Student: The target is a bacterial DUF5333 domain-containing protein.

Target sequence: MKTLFASALTAAILAQPVLALEPLAQEKYINDRLIAARIADRVRRTCPSIDGRILYAYGEARKLKSYARKKGYSANEIDAFLDSKPDKKRIYAIAEDYLSRNGATQDDPESYCRIGRAEIEKNTIIGSLLVAK

Starting nanobody sequence: QVQLQESGGGLVQAGGSLRLSCAASERISSFDEIGWYRQAPGKEREFVATINRNDTLDYADSVKGRFTISRDNAKNTVYLQMNSLKPEDTAVYYCAAGRIRGDKFYIYWGQGTQVTVSS

This is the structural model for those sequences.
């Protein structure tokens, strides 16, 4: 008895991989870099012997927006995400957890300097945003 | 209105040298950071070198040891000395300045100067 091709064709069409973009909050490349930028910002604000690379950070932010646009996010989606209070709160919490796990102590600026110097020496994404005086 | 004006670009053979200048309409000591970006045809602008308010110098890996940034506050000018030039250094070079004001980040750009390194 011949099988119905209409059901198999319909199932094959419906089983096609979903090509929709993941939400920006779940996009690993973008969120990892926003977290790193927040960690670097905390280090530069707290450690007197480490500066932020201001123009470099601006250029990297532009590259990150370009990456998001090339991946298919609209300019409006990107801007809404970057201004999103819930997403900032999540990113900031991850950054603070990283700092704490690496020895940052609230009333000890030198604890942030040690983290910043280590990131610079290891040439991490965080360290790439920083320069030692 | 902040204005930045580049000069000193031109055509030079590989291995040669050029010195770029950036003159500012405001005191350059008023910026938190000032320096140079470049843009080759068909590419995005890339970081080259900066000097900050504290005289901390910073360089892209591709130019370390070959390029030197400096400033002269009295002449209100930032310089980029470019030695051992390579064809890969061919680009429009932009002066850029950054200022932080509260939680706001302000970037100012020059119009650019062409550097062409022939092989």
């Amino acid at each position: 008895m011949k099988t119905l091709f209409a059901s198999a064709l319909t199932a094959a069409i419906l089983a096609q991989p979903v090509l929709a973009l993941e939400p920006l909050a779940q996009e690993k490349y973008i969120n990892d870099r926003l977290i790193a930028a927040r960690i670097a910002d905390r280090v530069r604000r707290t450690c007197p012997s480490i500066d932020g690379r201001i123009l470099y950070a601006y250029g990297e932010a532009r590259k990150l927006k370009s990456y998001a646009r090339k991946k298919g996010y609209s300019a409006n989606e990107i801007d809404a995400f970057l201004d999103s209070k819930p997403d900032k709160k999540r990113i900031y919490a991850i950054a603070e957890d990283y700092l704490s796990r690496n020895g940052a102590t609230q009333d000890d600026p030198e604890s942030y300097c040690r983290i910043g110097r280590a990131e610079i020496e290891k040439n991490t994404i965080i360290g790439s945003l920083l320069v030692a005086k | 209105q902040v204005q930045l004006q580049e000069s000193g670009g031109g055509l030079v053979q590989a291995g040669g040298s050029l010195r770029l200048s950036c003159a500012a309409s405001e005191r350059i000591s008023s910026f938190d950071e000032i320096g140079w970006y470049r843009q080759a045809p068909g590419k995005e602008r890339e970081f080259v070198a900066t000097i900050n308010r504290n005289d901390t110098l910073d360089y892209a890996d591709s130019v370390k040891g070959r390029f030197t940034i400096s400033r002269d506050n009295a002449k209100n000018t930032v310089y980029l000395q470019m030695n051992s030039l390579k064809p890969e250094d061919t680009a429009v070079y932009y002066c850029a300045a950054g200022r932080i004001r509260g939680d706001k980040f302000y970037i100012y750009w020059g119009q650019g100067t062409q550097v062409t390194v022939s092989s």

Every structure and binding outcome here is a prediction, with nothing measured.

The first design makes Thr56Ile and Gly102Ala in the nanobody. Thr56 in CDR2 rests against target Val131, while Gly102 in CDR3 has no lasting contact. What happens?

Tutor: It is predicted to bind better and becomes the parent sequence. Ile56 keeps target Val131 and adds its neighbours Asp51, Ala132 and Lys133. A larger hydrophobic side chain probably covers this patch more fully. Ala102 makes no steady contact, though the two effects cannot be separated.

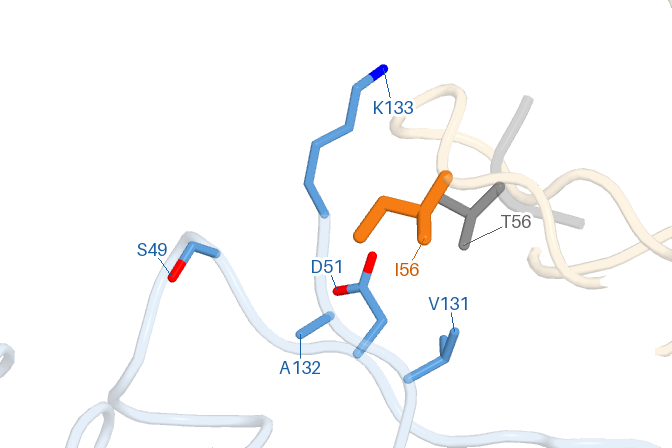
Thr56Ile, with the old side chain gray, the new one orange, and target residues including Asp51, Val131 and Lys133 blue. The close-ups each come from a single predicted structure, whose polar contacts are dashed; the text follows the consensus of the predictions, so the two can differ.

Student: What about Asn52Ser with Gly98Tyr? Asn52 in CDR2 hydrogen-bonds to target Asp51, and Gly98 in CDR3 grazes target Ile54 and Leu55.

Tutor: The pair underperforms in silico. Tyr98 lies against both hydrophobic residues, but Ser52 loses the hydrogen bond and the nanobody shifts. Serine may be too short, or the ring awkward to fit.

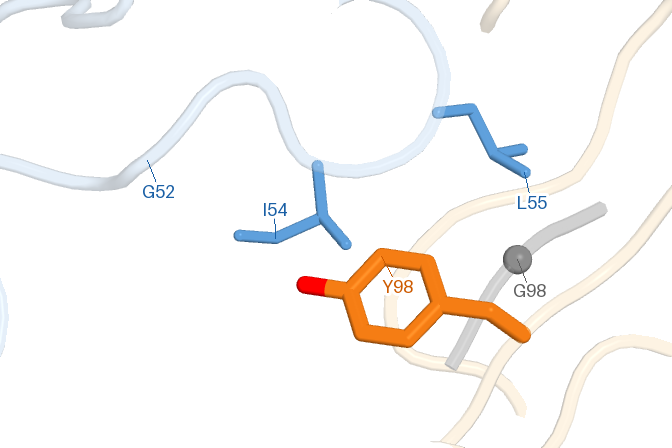
Gly98Tyr beside target Gly52, Ile54 and Leu55.

Student: Asp103 in CDR3 forms a salt bridge with target Arg45. How does Asp103Tyr fare?

Tutor: It is predicted to destabilize the complex. Tyrosine lies against that arginine and hydrogen-bonds to it, but these neutral contacts apparently cannot replace the pairing of opposite charges.

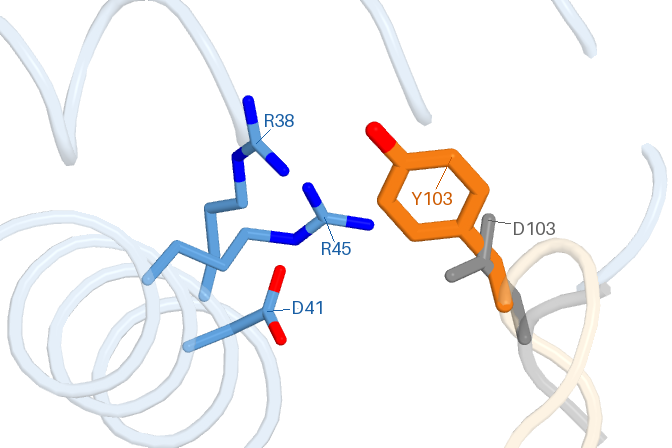
Asp103Tyr with target Arg38, Asp41 and Arg45.

Student: And Gly98Ile with Phe105His? Gly98 offers only a glancing contact, while Phe105 in CDR3 covers target Ile54, Ala57 and Tyr58.

Tutor: Predicted binding is about the same, so the parent sequence stays. Ile98 settles against target Ile54 and Leu55, while the more polar His105 only brushes target Arg44 and Ile54. Packing gained at one site may offset packing lost at the other.

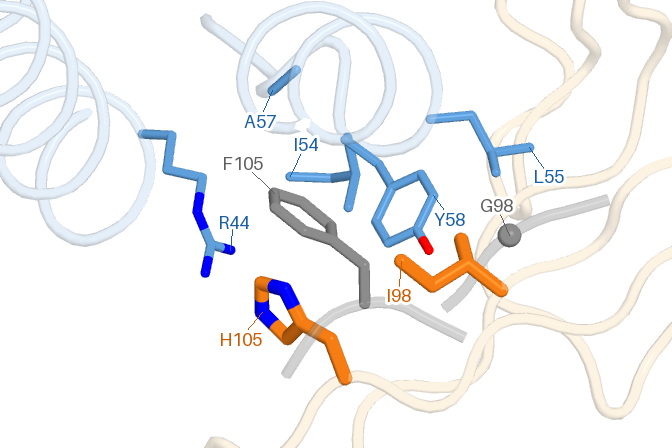
Phe105His and Gly98Ile near target Ile54, Leu55 and Tyr58.

Student: Suppose Phe105Leu replaces that ring, alongside Asn54His. Asn54 in CDR2 hydrogen-bonds to target Asp51.

Tutor: This design ties with the parent sequence in silico and is set aside. His54 keeps the bond and reaches target Lys133, and Leu105 still meets target Ile54 and Tyr58. Each seems to do much of its predecessor's job.

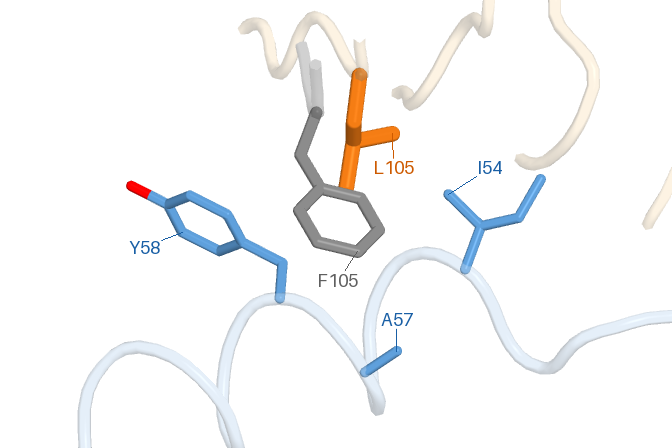
Phe105Leu with target Ile54, Ala57 and Tyr58.

Student: What if Asn52Lys puts a positive charge where asparagine bonds to target Asp51?

Tutor: Modelled binding is essentially unchanged, and Asn52 stays. Lysine lies along that aspartate without a salt bridge and bonds to the backbone of target Gly52. Nanobody Asn54 loses its bond to the aspartate, so gains and losses may cancel.

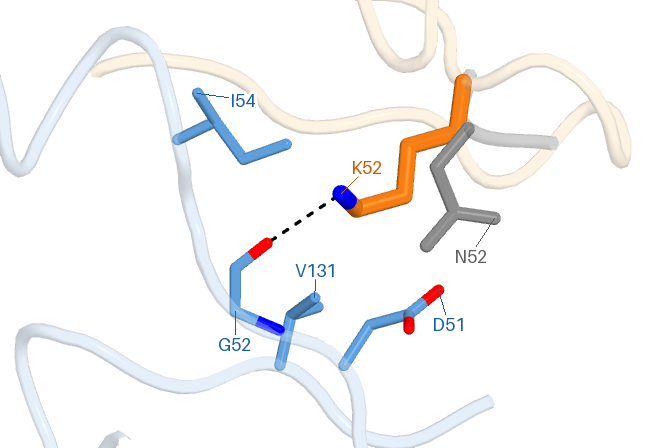
Asn52Lys near target Asp51, Gly52 and Val131.

Student: How about Thr50Val, Asp55Glu and Asp58Thr in CDR2? Thr50 skims target Leu55, Asp55 has no regular partner, and Asp58 forms a salt bridge with target Arg53 and touches target Val131.

Tutor: They leave predicted stability about level and are not kept. Val50 sits more fully on the leucine, Glu55 remains free, and Thr58 gives up the salt bridge. Better hydrophobic contact may compensate for the lost charge pair.

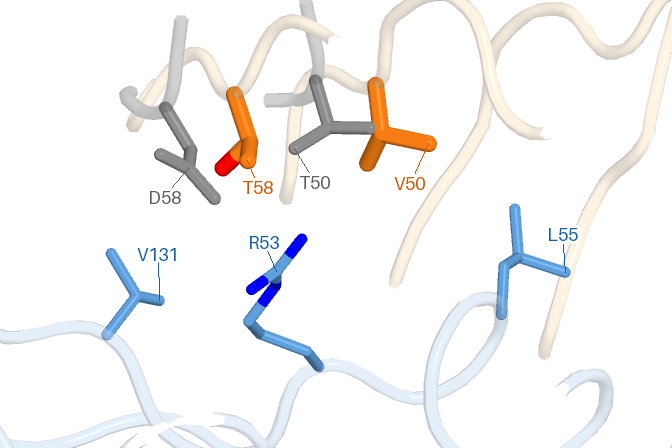
Asp58Thr and Thr50Val with target Arg53, Leu55 and Val131.

Student: Asn52Asp keeps the shape of the side chain that bonds to target Asp51 but changes its charge. What follows?

Tutor: It is predicted to bind far worse, with no reliable placement on the target. The likely cause is that a hydrogen-bond donor becomes a negative group facing another negative group.

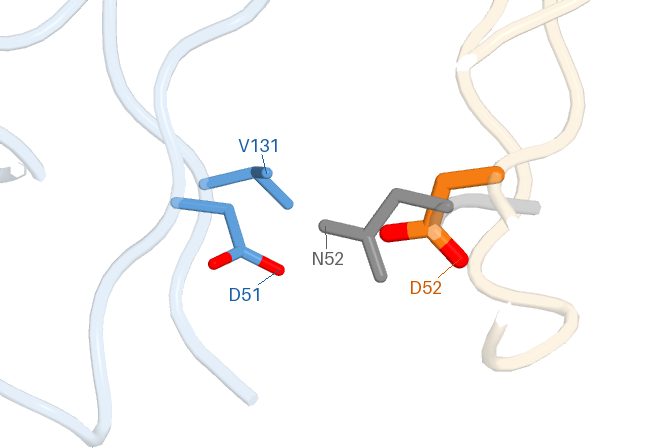
Asn52Asp beside target Asp51 and Val131.

Student: And Asn52Arg with Asp58Leu, replacing the partners of target Asp51 and Arg53 respectively?

Tutor: Together they are predicted to destabilize the complex. Arg52 gains a salt bridge to target Asp51, but nanobody Asn54 loses its bond there, and Leu58 touches target Arg53 without pairing its charge. Those losses may outweigh the gain, although the design with Thr58 tolerates losing the same charge pair.

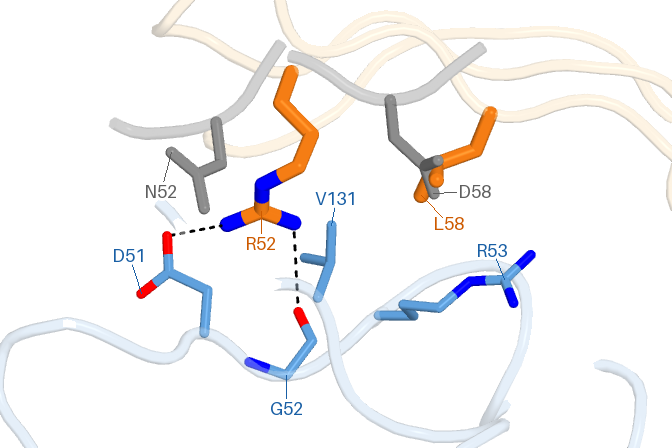
Asn52Arg and Asp58Leu with target Asp51, Arg53 and Val131.

Student: What do Asp32Ile, Ala96Tyr and Phe105Tyr do? Asp32 in CDR1 touches target Ile54, Ala96 in CDR3 touches target Leu55, and Phe105 lies on the same helix.

Tutor: This design underperforms badly in silico, and its bound arrangement is too uncertain to read contacts from. Tyrosine may crowd the space that alanine occupies, but any of the three could contribute.

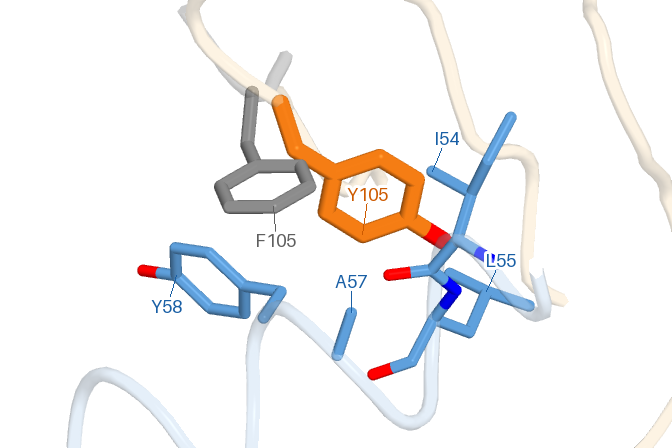
Phe105Tyr, laid onto the parent sequence's pose, with target Ile54, Leu55, Ala57 and Tyr58.

Student: Consider Asp32Asn with Gly98Lys. Asp32 contacts target Ile54, and Gly98 just reaches target Ile54 and Leu55.

Tutor: Predicted binding is much worse, and no dependable complex emerges. Burying a charged lysine against those hydrophobic residues would plausibly be costly, though that substitution is not isolated.

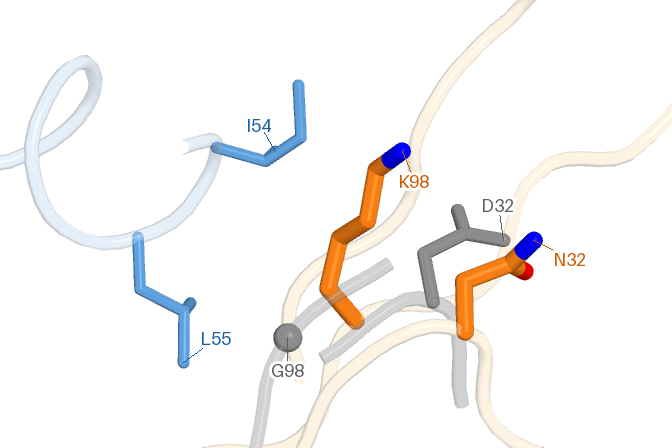
Gly98Lys and Asp32Asn near target Ile54 and Leu55.

Student: What of Leu57Met with Ala96Trp? Leu57 in CDR2 hardly reaches target Val131, and Ala96 sits against target Leu55.

Tutor: The design is predicted to bind worse. Met57 stays peripheral and Trp96 still meets target Leu55, but nanobody Glu33 loses its packing against that leucine. The bulky ring may be displacing its neighbours.

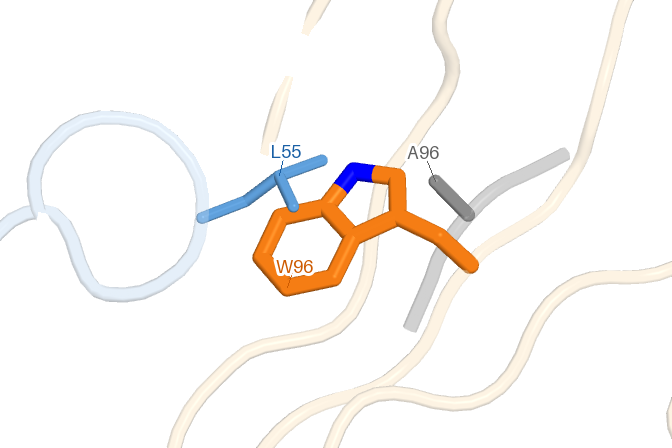
Ala96Trp beside target Leu55.

Student: Does Asp32Leu alone change anything, given that the aspartate touches target Ile54?

Tutor: It underperforms in silico. Leu32 touches the same isoleucine, while contacts rearrange elsewhere and nanobody Phe105 leaves target Tyr58. The contacts give no clear explanation.

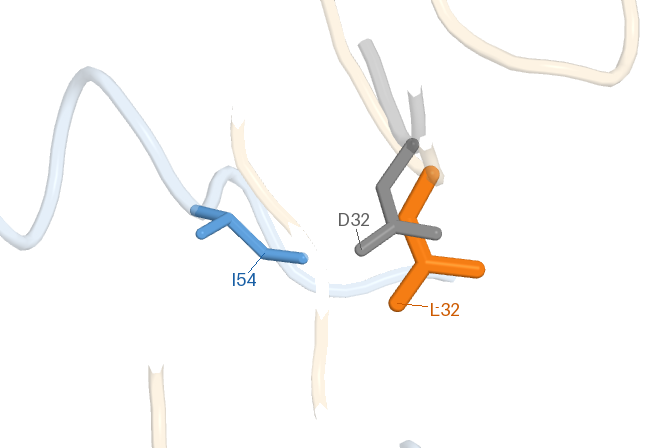
Asp32Leu beside target Ile54.

Student: And Asp32Asn with Asp103Met, changing the contact with target Ile54 and the salt bridge to target Arg45?

Tutor: The complex is predicted to be less stable. Both new side chains make only faint contacts. As with Asp103Tyr, losing the salt bridge is a plausible cause, although Asn32 may share the blame.

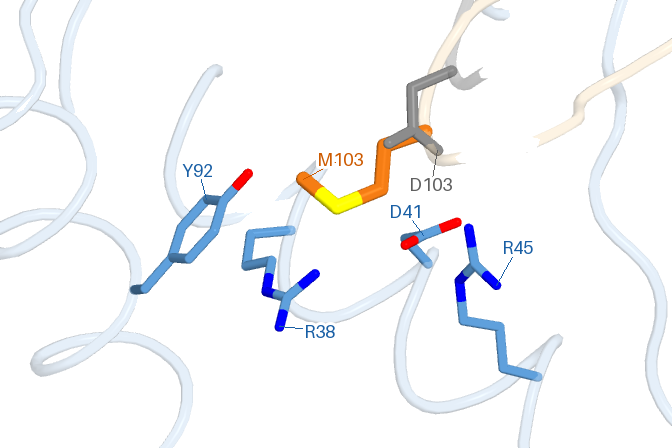
Asp103Met with target Arg38, Asp41, Arg45 and Tyr92.

Student: Glu33 in CDR1 lies against target Arg53, Ile54 and Leu55, and hydrogen-bonds to the backbone of the latter two. How does Glu33Leu do?

Tutor: It outperforms in silico and becomes the parent sequence. Leu33 gives up those bonds but keeps hydrophobic contact with target Ile54 and Leu55. The nanobody shifts, and its framework Tyr37 bonds to the backbone of target Leu55 and Gly59. A nonpolar side chain may suit this adjusted fit.

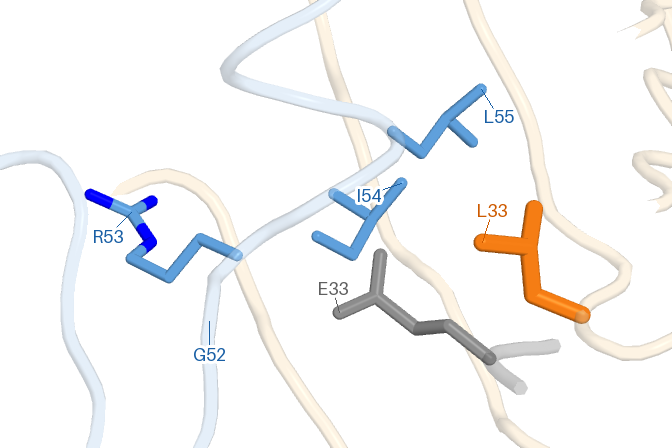
Glu33Leu with target Arg53, Ile54 and Leu55.

Student: In this parent sequence, nanobody Asn54, Gly98 and Lys104 have no persistent target contacts. What about Asn54His, Gly98Leu and Lys104Asp?

Tutor: They are predicted to destabilize the complex severely, leaving no trustworthy pose. Added bulk or the reversed charge might disturb CDR3, but there are no contacts to settle it.

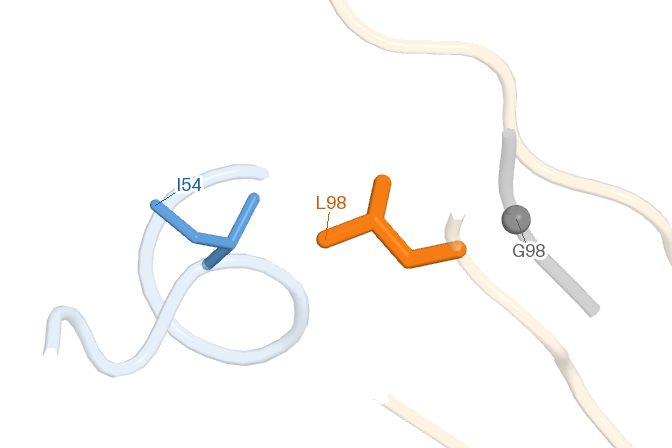
Gly98Leu near target Ile54.

Student: What does Gly98Leu do alone, replacing that uncontacted glycine?

Tutor: It too is predicted to bind far worse. Leu98 reaches target Ile54, while nanobody Glu44 loses a salt bridge to target Lys70 and nanobody Phe105 leaves target Tyr58. Perhaps Leu33 and Leu98 compete for room on the same patch.

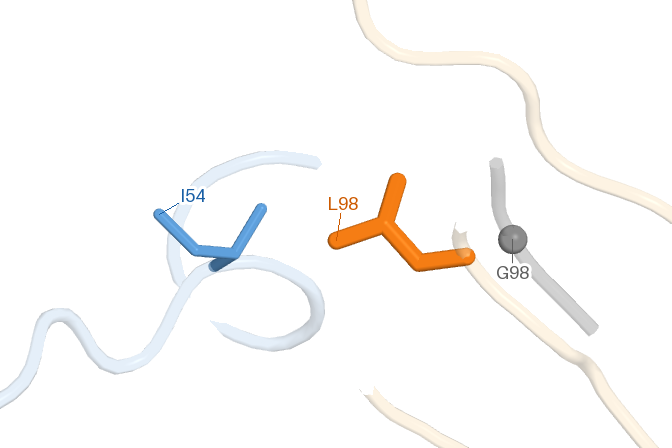
Gly98Leu as a single substitution, with target Ile54.

Student: Suppose Gly98Leu comes with Asp32Asn and Leu33Glu. Asp32 and Gly98 currently lack steady contacts, and Leu33 rests on target Ile54 and Leu55.

Tutor: This combination is predicted to stabilize the complex and is carried forward. Glu33 regains its backbone bonds, Leu98 covers both target Ile54 and Leu55, and nanobody Asn54 again bonds to target Asp51. Glutamate may hold the nanobody where Leu98 fits. Asn32 has no lasting contact, but its contribution cannot be excluded.

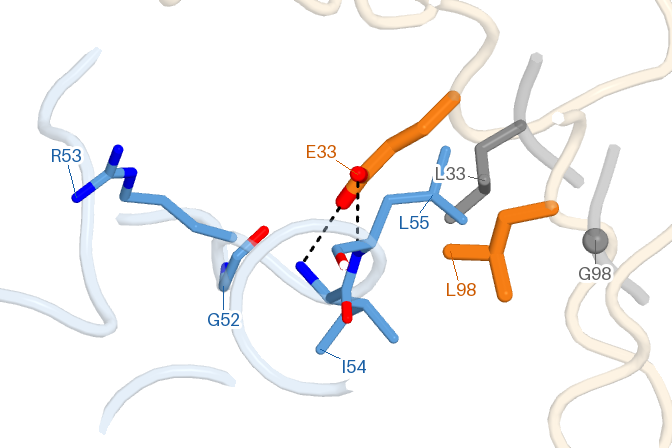
Leu33Glu and Gly98Leu with target Arg53, Ile54 and Leu55.

Student: Which design ranks highest overall?

Tutor: That one, which is predicted to bind far better than the starting nanobody. It differs by Asp32Asn, Thr56Ile, Gly98Leu and Gly102Ala.

Its sequence is: QVQLQESGGGLVQAGGSLRLSCAASERISSFNEIGWYRQAPGKEREFVATINRNDILDYADSVKGRFTISRDNAKNTVYLQMNSLKPEDTAVYYCAALRIRADKFYIYWGQGTQVTVSS

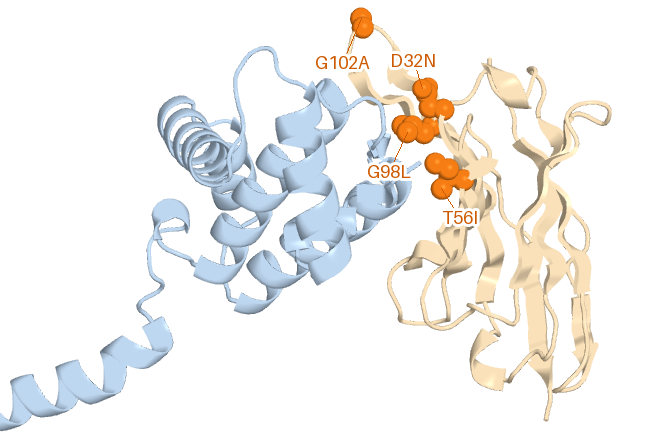
The whole final complex, with the target pale blue, the nanobody pale orange and side chains that differ from the start as orange spheres.

Student: So what does this target want from a binder?

Tutor: The predictions favor hydrophobic cover over the target helix bearing Ile54, Leu55 and Tyr58, supplied by nanobody Ala96, Leu98, Phe105, Ile107 and Trp109. Nanobody Glu33 and Tyr37 anchor that cover through hydrogen bonds to the helix backbone, and Ile56 covers a second patch at target Val131.

Around this core, they favor hydrogen-bond donors at nanobody positions 52 and 54 facing target Asp51, and a negative charge at 103 facing target Arg45. Nanobody Asp58 pairs with target Arg53 but appears more replaceable.

They argue against an acid at nanobody position 52 or leucine at 32 and, less certainly because other substitutions accompany them, against large rings at 96 and lysine or tyrosine at 98. Positions sharing a patch are best chosen together: Leu98 is favored alongside Asn32 and Glu33, yet strongly disfavored alongside Asp32 and Leu33.